A histidine on a strand, with arginines and hydrophobic side chains as its neighbours, marked the binding site on subunit IIA of a PTS sugar transporter from Bacteria candidate phyla. The binder was an antibody Fv. Nothing was tested at the bench, and all structures and effects on binding were model predictions.

Target sequence: MRLTNLLQPELIKLDLENQSKVAVLEELISLLAAANRIKDQEGFTRAVLDRESQRSSGIGRGVAIPHARNEAISQPSIALGRSREGIDFEALDHGPVHLIFLLATPLNAGADHLKALARLARILRHPEYRQALLDANTKDEIIKIIEEAE

Starting Fv: VH: EVQLQQSGPGLVKPSQTLSLTCAISGDSVSSFFVTWNWIRQSPSRGLEWLGRTYYTGSWDNDYAVSVKSRITINPDTSKNQFSLQLNSVTPEDTAVYYCARDGGEDVIFSYGDGLGVWGQGTMVTVSS VL: QAVVTQPASVSGSPGQSITISCTGTSSDVGDEGFISWYQQHPGKAPKLIIYEVNERPSGISYRFSGSKSGNTASLTISGLQAEDEANYYCSSTLDENSFGGGTKVTVL

The two are predicted to dock like this:
């Protein structure tokens, strides 16, 4: 399974419009809904917010990976949002988050969910890839960076 | 430093349930990017992965096909531990049982790095 | 069932290099797989020595190196020493993990 199968240009927001954790998550969920990846947007939103309230997905080094498995999701998908100013995501290292990867997975696809998280972690541990994603000027550049790092 | 401490009986009678516990220090059982695993080792089977529990917004489990009808792995967030229950044991279940954390030293981006932290092992004998 | 295959034994003299193979499918070893290697001395828990094909955890000697070609991952131990005598296991992680049968390394 390739990350470029889960993340397409229509699922990328180069400049997030919102500044709060909840509003950013809702903004990214709207990208998934507009791309017909969600059968029940309100249900999936509750699942993501419930998961996030239990423990922050802001894992550190400017990255958050909010995620949920839900019956409302038809296929594994990633929505990516970027904030140059940074978002208070209650990250574990207490720093701002600049790259938010929302992973949405069908309820019965647990193995695919773990694989996607592992592949994201493999890329995002490298500061050069995090910086390249922050410096990208187009959605296609984002996809190319992910494809080359994968 | 993440450490895993196992506890549970070393002798179980046939047809009973094997029950072991793995206590976690230095990490949370509900951490992102980690899975909590049980592995056993015997001369006849070598190292055999049994299953895992993990949290990604909800709890889920994966079990090896060979034991999936008999195995349960449960997290306990209040005690920061996870357990193994294996029902209807036979002498073929005699082994050293290990708990292990999937991940390396970088707890932020360590998922998929293999089983980097192991419990001390528990020898479990199944006999009458 | 083992998804990956290792030789049963490998031997070498002190100071030499030895290589242990781990062969599987494209989903286990190839582009899709996460390969790790474990060292186990008698009476001890396995110890992770290589992850992600060729990465070493902190504290692991650079005499241990990993590589991959096609569906075969390899562990190389250079400058072989007496304490390297142990069993070595490869594992495909993430999908219902599967350990190889293990390779006994004997230092002559």
């Amino acid at each position: 399974m390739r990350l470029t199968n889960l993340l397409q240009p229509e699922l990328i927001k180069l400049d997030l419009e919102n500044q709060s954790k909840v509003a950013v998550l809702e903004e990214l969920i709207s990208l998934l809904a507009a791309a017909n990846r969600i059968k029940d947007q309100e249900g999936f939103t509750r699942a993501v917010l419930d998961r996030e309230s239990q423990r922050s997905s802001g894992i550190g080094r400017g990255v958050a990976i909010p995620h949920a498995r839900n019956e409302a999701i038809s296929q594994p998908s990633i929505a990516l949002g970027r904030s140059r100013e940074g978002i208070d995501f209650e990250a574990l290292d207490h720093g701002p988050v600049h790259l938010i990867f929302l992973l949405a997975t069908p309820l019965n696809a647990g193995a695919d969910h773990l694989k996607a998280l592992a592949r994201l972690a493999r890329i995002l541990r490298h500061p050069e890839y995090r910086q390249a994603l922050l410096d990208a000027n187009t959605k296609d550049e984002i996809i190319k960076i992910i494809e080359e790092a994968e | 430093e993440v450490q895993l401490q196992q506890s549970g009986p070393g002798l179980v009678k046939p047809s009973q349930t094997l029950s072991l516990t793995c206590a976690i220090s230095g990490d949370s059982v509900s951490s992102f990017f980690v899975t909590w695993n049980w592995i056993r080792q015997s001369p006849s089977r070598g190292l055999e992965w049994l299953g895992r529990t993990y949290y990604t917004g909800s709890w889920d489990n994966d079990y090896a096909v060979s034991v999936k009808s008999r195995i349960t792995i449960n997290p306990d967030t209040s005690k920061n531990q996870f357990s193994l229950q294996l029902n209807s044991v036979t002498p073929e279940d005699t082994a050293v049982y290990y708990c292990a954390r999937d991940g390396g030293e970088d707890v932020i981006f360590s998922y998929g790095d293999g089983l980097g932290v192991w419990g001390q092992g528990t020898m479990v004998t199944v006999s009458s | 069932q083992a998804v990956v295959t290792q030789p049963a034994s490998v031997s070498g003299s002190p100071g030499q290099s030895i290589t242990i193979s781990c062969t599987g499918t494209s989903s286990d070893v190839g582009d899709e797989g996460f390969i790790s290697w474990y060292q186990q001395h008698p009476g001890k828990a396995p110890k992770l020595i290589i992850y992600e094909v060729n990465e070493r955890p902190s504290g692991i000697s650079y005499r241990f190196s990993g590589s991959k070609s096609g569906n075969t991952a390899s562990l190389t131990i250079s400058g072989l020493q007496a304490e390297d005598e142990a069993n070595y296991y490869c594992s495909s992680t993430l999908d219902e993990n599967s350990f190889g049968g293990g390779t006994k390394v004997t230092v002559l």

Binder residues are labelled HC (heavy chain) or LC (light chain), and unlabelled residues belong to the target. Numbering runs sequentially along each chain and follows no antibody scheme.

At the start, HC Phe32, HC Phe33, HC Phe109 and HC Tyr111 covered a hydrophobic surface that included Ile59, Leu114, Leu117 and Ala121. Around it, acidic binder residues formed salt bridges to Arg61, Arg69, Lys115, Arg122 and Arg125. Each candidate carried one edit and was compared with the parent sequence, the best design up to that point.

LC Asp95Glu, in CDR-L3, was predicted to be tolerated. Both acids formed a salt bridge with Lys115, although HC Phe109 lost contact with Val63 in the candidate. A flexible lysine could probably meet a carboxylate at either length. With no clear gain, the parent sequence stayed.

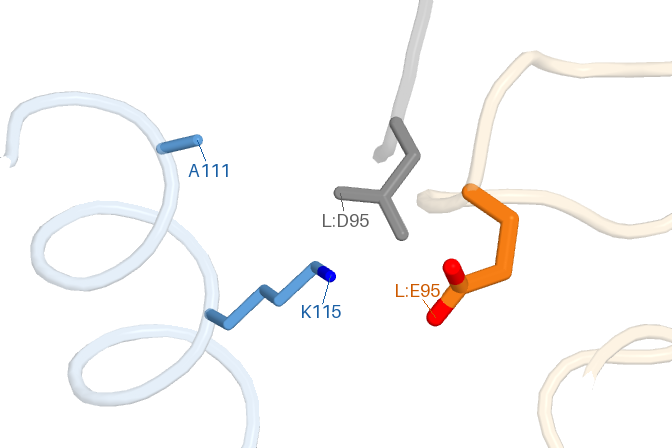
LC Asp95Glu beside the target's Ala111 and Lys115, with the old side chain gray, the new one orange and target residues blue. In every panel, a dashed line is a polar contact in that particular model; the text follows the consensus of the predictions, so the two can differ.

HC Tyr54Val, in CDR-H2, was expected to give a weaker binder and was dropped. Valine still touched Leu114, which HC Asp60 now reached too, but HC Tyr55 lost its packing on Gln54, HC Thr56 on His113 and LC Phe34 on Ala118. The large ring may have supported the surrounding contacts in a way that a short, branched side chain could not.

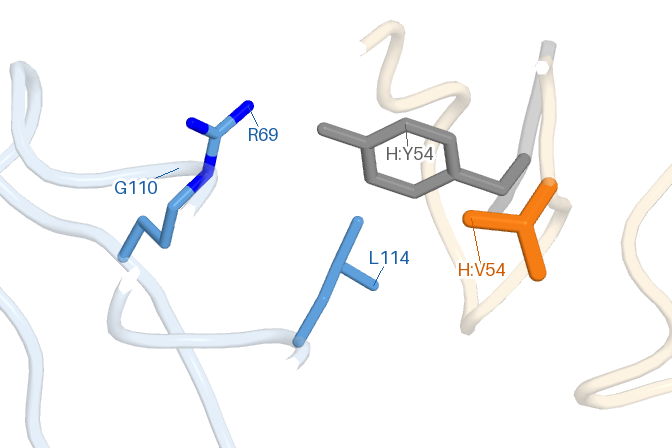
HC Tyr54Val with the target's Arg69, Gly110 and Leu114.

For HC Ser110Glu, in CDR-H3, the predicted effect was negative. Serine had only grazed Arg125, and glutamate found no lasting partner. HC Thr56 gained a backbone hydrogen bond to Arg51, but HC Phe109 lost both its backbone hydrogen bond to Arg125 and its contact with Val63. The acid may have disturbed the loop without earning a salt bridge, and it was not kept.

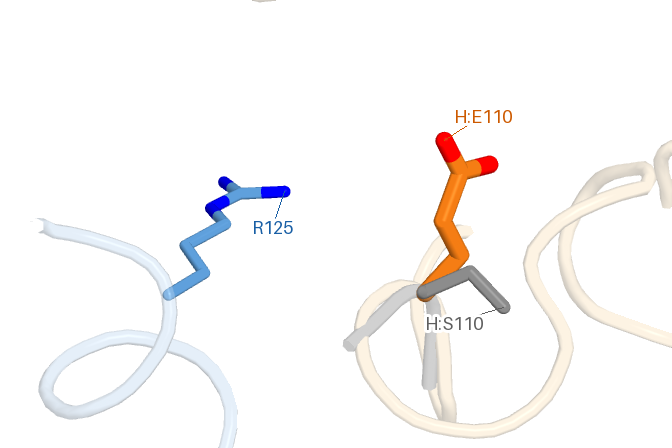
HC Ser110Glu with the target's Arg125.

HC Tyr55Trp left the modelled interface about as good as before. Tyrosine in this CDR-H2 position had rested against Arg51 and Gln54 and hydrogen-bonded to the latter, whereas tryptophan merely brushed Gln54. Contacts from HC Phe109 to Val63 and LC Phe34 to Ala118 also disappeared. These apparently contributed little, but the edit offered no advantage and was set aside.

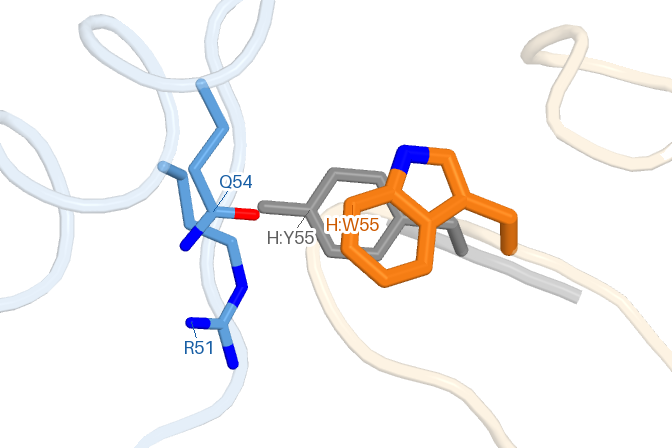
HC Tyr55Trp with the target's Arg51 and Gln54.

With HC Ser31Gln, in CDR-H1, predicted binding held steady. The glutamine amide hydrogen-bonded to Arg55, as the serine had done, suggesting room for polar side chains of different lengths. HC Phe109 again lost Val63, and the parent sequence was retained.

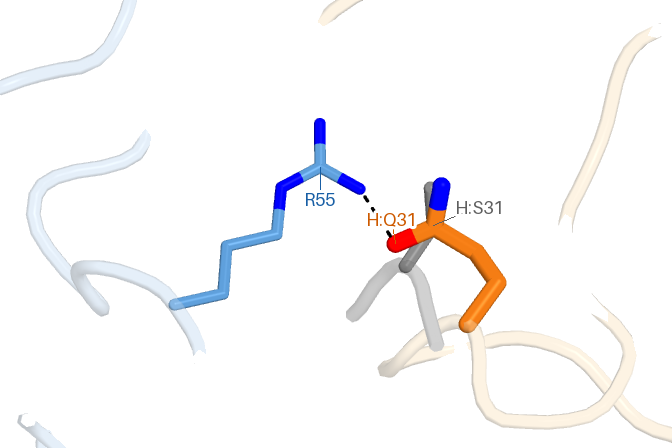
HC Ser31Gln with the target's Arg55.

HC Asp60Gln, in CDR-H2, was predicted to destabilize the complex. Aspartate had lain against Arg69 and formed a salt bridge with it. Glutamine stayed in contact but offered only a neutral hydrogen bond. Since no other contact changed, the missing charge was the likely cause, and aspartate remained.

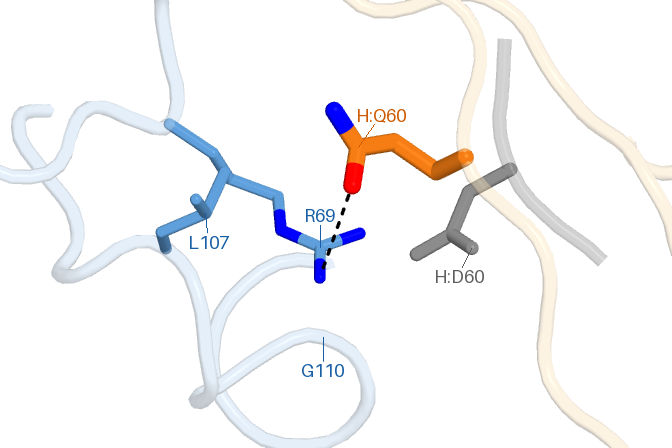
HC Asp60Gln with the target's Arg69, Leu107 and Gly110.

HC Ser58Arg, in the same loop, was predicted to be tolerated. Serine had scarcely reached Arg69, while the new arginine packed against it, bringing like charges together. The added packing may have offset the repulsion, as arginine's flat guanidinium groups can stack on one another. The edit was not adopted.

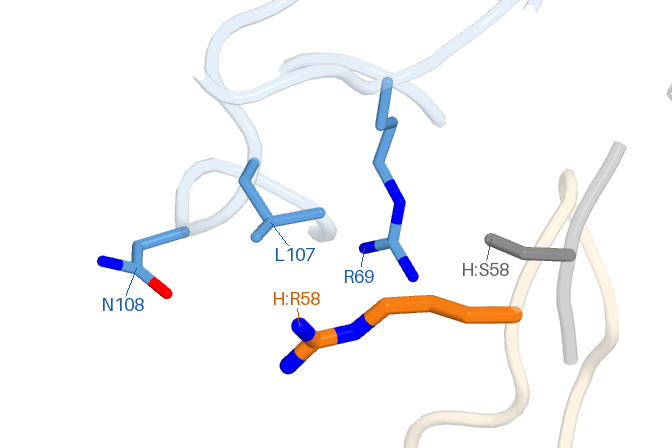
HC Ser58Arg with the target's Arg69, Leu107 and Asn108.

The predicted effect of HC Thr56Phe, also in CDR-H2, was neutral. Phenylalanine kept threonine's contacts with His113 and Leu117, and added Leu114 and a backbone hydrogen bond to His67. Meanwhile, HC Ser31 lost its hydrogen bond to Arg55 and HC Tyr55 its packing on Gln54. Gains and losses seemed to cancel, so the parent sequence stood.

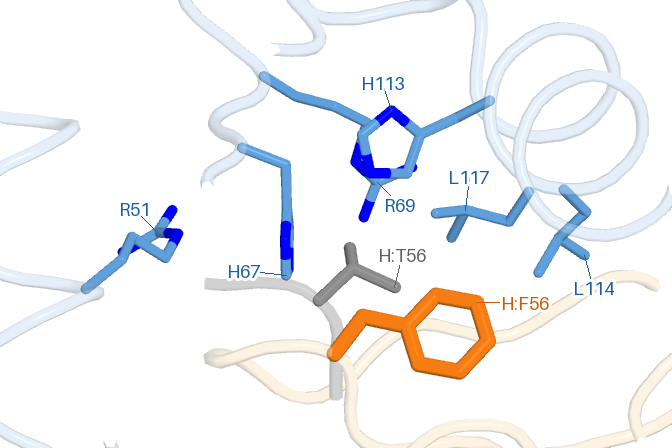
HC Thr56Phe with the target's Arg51, His67, Arg69, His113, Leu114 and Leu117.

HC Phe32Thr, in CDR-H1, was expected to bind about as well as the parent sequence and was not carried forward. The ring had touched Arg51, Ile59 and His67, whereas threonine reached only Arg51, to which it added a hydrogen bond. HC Ser31 also let go of Arg55, and HC Phe109 of Val63. The new polar contact may have made up for some of these losses.

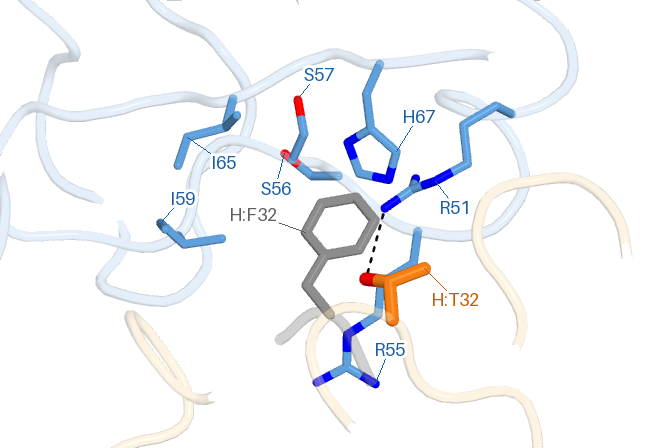
HC Phe32Thr with the target's Arg51, Arg55, Ile59 and His67 among the residues drawn.

HC Ile108Val, in CDR-H3, made no clear difference to predicted stability. Both branched side chains packed on Ile59, and the other contacts were preserved. Isoleucine's extra carbon therefore seemed dispensable, though removing it gained nothing and isoleucine stayed.

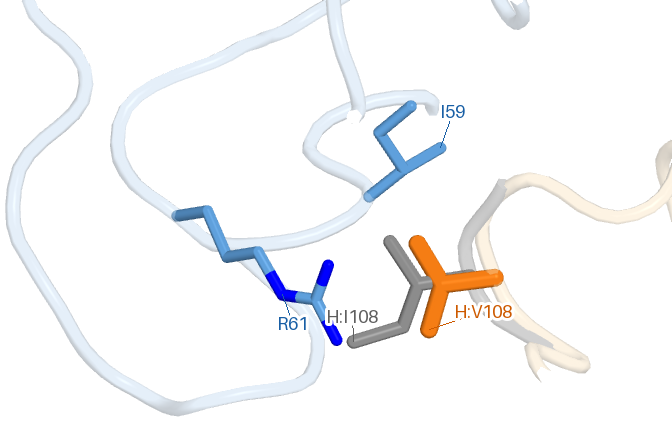
HC Ile108Val with the target's Ile59 and Arg61.

LC Gly33Asn, in CDR-L1, was predicted to be advantageous and entered the parent sequence. Glycine had made no persistent contact, but asparagine packed against Arg122, which LC Phe34 and LC Glu52 already engaged. Enclosing this arginine more fully may have outweighed the loss of the HC Ser31 hydrogen bond to Arg55 and of HC Tyr55 packing on Gln54. Replacing glycine could also have steadied the loop.

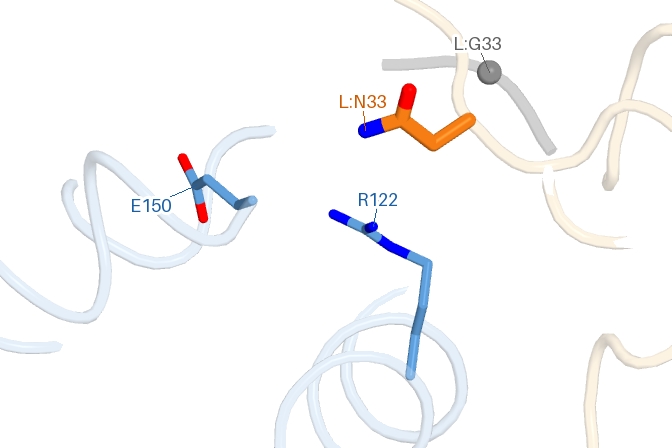
LC Gly33Asn with the target's Arg122 and Glu150, the old binder superimposed on the new pose.

With HC Asp60Asn, the modelled interface deteriorated sharply, and the edit was discarded. Asparagine touched Arg69 and hydrogen-bonded to it, but the salt bridge was gone. Because asparagine closely matches aspartate in size and shape, this comparison pointed to charge more directly than glutamine had.

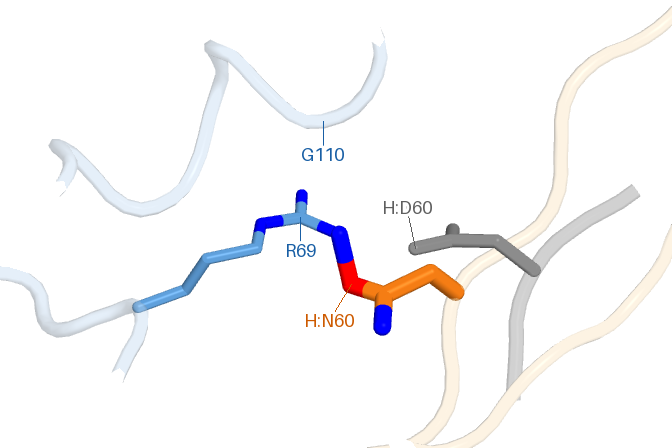
HC Asp60Asn with the target's Arg69 and Gly110.

HC Asp60Lys was predicted to be severely damaging and was also rejected. The edit replaced the acidic partner of Arg69 with a positive charge. The candidate could not be placed reliably on the target, so its contacts were unknown. Repulsion was plausible, but loss of the negative charge was the feature shared by all three substitutions here.

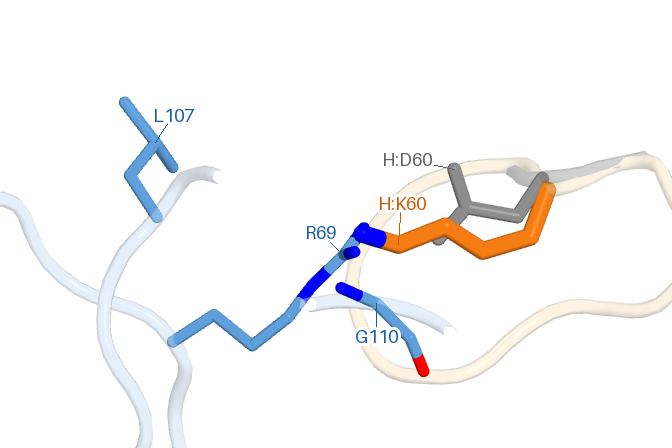
HC Asp60Lys, overlaid on the parent sequence's pose, with the target's Arg69, Leu107 and Gly110.

HC Gly57Asp, in CDR-H2, was predicted to stabilize the complex and joined LC Asn33 in the parent sequence. Glycine had lightly touched Arg51 and Gln54. Aspartate packed against Arg51, Ala68 and Arg69, forming both a salt bridge with Arg69 and a hydrogen bond to its backbone. HC Phe32 also shifted its packing from Arg55 to Ile59 and His67. A short acid probably suited this spot because it could engage the side chain and backbone of Arg69 together.

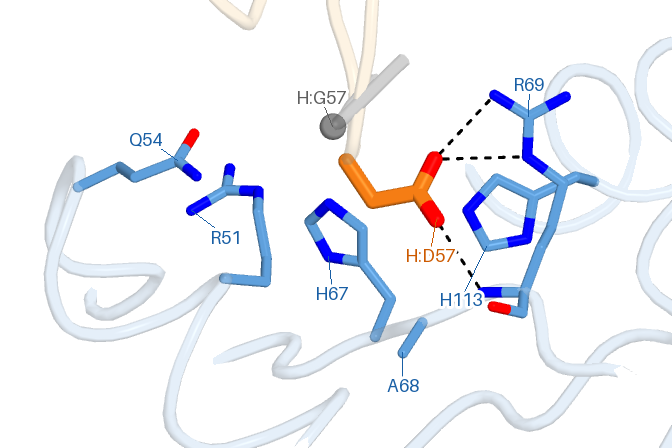
HC Gly57Asp with the target's Arg51, Gln54, His67, Ala68, Arg69 and His113.

For HC Tyr111Phe, in CDR-H3, the predicted effect was negligible. Either ring lay against Leu114, Leu117 and Ala118, so the hydroxyl appeared unnecessary on this nonpolar helix face. HC Asp60 lost packing on Arg69 while keeping its salt bridge, and HC Ile108 lost Ile59. Tyrosine was retained.

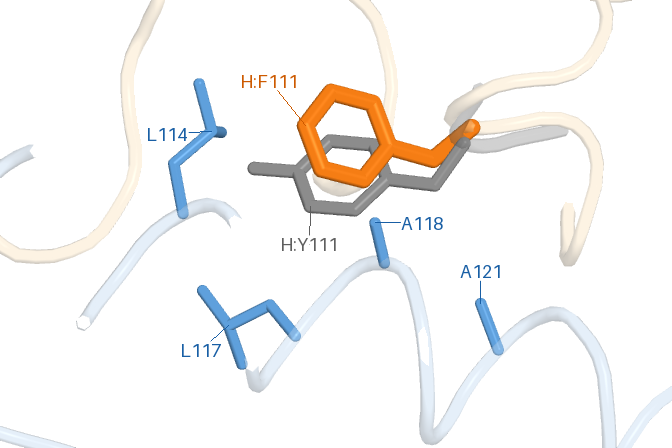
HC Tyr111Phe with the target's Leu114, Leu117, Ala118 and Ala121.

HC Phe33Val, in CDR-H1, was predicted to be tolerated, without displacing the parent sequence. Phenylalanine had packed on Ile59 in that model, and valine touched Leu117 instead, while HC Asp60 again lost packing on Arg69. One hydrophobic contact apparently substituted for another.

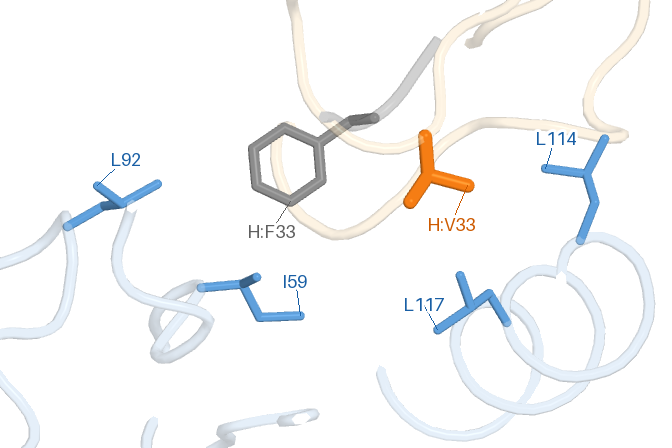
HC Phe33Val with the target's Ile59, Leu92, Leu114 and Leu117.

LC Gly30Arg, in CDR-L1, was expected to produce a stronger binder and was carried forward. Neither glycine nor arginine made a sustained contact with the target. The only contact changes were losses of packing, by HC Asp60 on Arg69 and LC Leu94 on Ala118, so the contacts did not explain the gain.

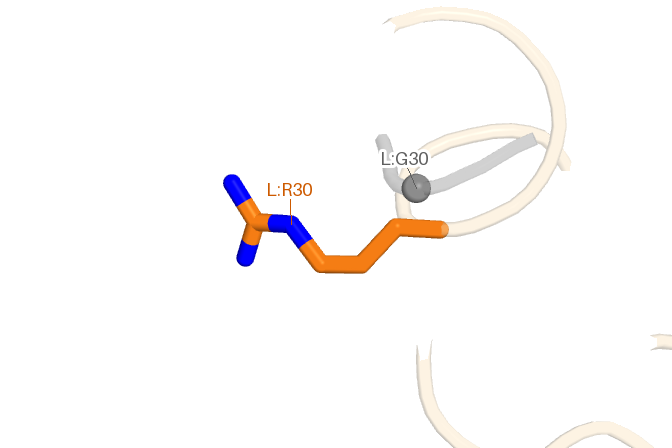
LC Gly30Arg, with no target residue near enough to be drawn.

The best design overall combined HC Gly57Asp, LC Gly30Arg and LC Gly33Asn. It was predicted to be a far better binder than the starting Fv, and its interface was modelled with confidence.

Final Fv: VH: EVQLQQSGPGLVKPSQTLSLTCAISGDSVSSFFVTWNWIRQSPSRGLEWLGRTYYTDSWDNDYAVSVKSRITINPDTSKNQFSLQLNSVTPEDTAVYYCARDGGEDVIFSYGDGLGVWGQGTMVTVSS VL: QAVVTQPASVSGSPGQSITISCTGTSSDVRDENFISWYQQHPGKAPKLIIYEVNERPSGISYRFSGSKSGNTASLTISGLQAEDEANYYCSSTLDENSFGGGTKVTVL

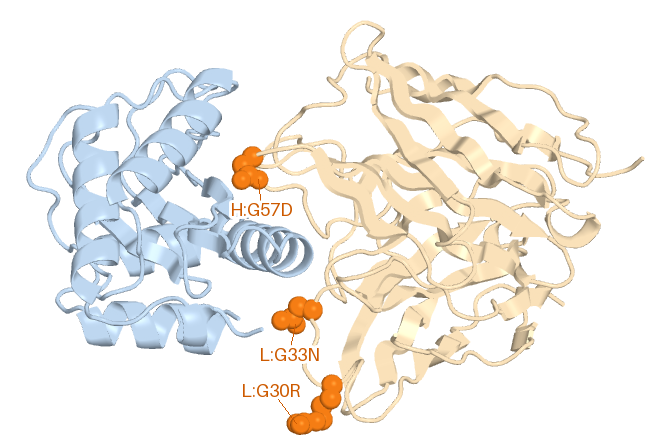
The final complex, with the target pale blue, the binder pale orange and the side chains that differ from the start as orange spheres.

Most clearly, the predictions favored negative charge at Arg69, supplied by HC Asp60 and HC Asp57. They also favored a side chain such as asparagine at LC 33, against Arg122, and arginine at LC 30 for unexplained reasons. An acid of either length served Lys115 from LC 95. The final model also paired HC Asp106 with Arg61, HC Asp113 with Arg125, LC Glu32 with Arg119, and LC Glu52 with Arg122 and Arg125, although these positions were never varied.

The hydrophobic surface around Ile59, Leu114, Leu117 and Ala121 was covered largely by rings, including the untested HC Phe109. The predictions preferred tyrosine to valine at HC 54, but allowed some latitude at HC 32, 33, 55, 56, 108 and 111. They argued against neutralizing or reversing the charge at HC 60, and against glutamate at HC 110. Even on this arginine-rich site, an added acid was favored only where it reached a partner.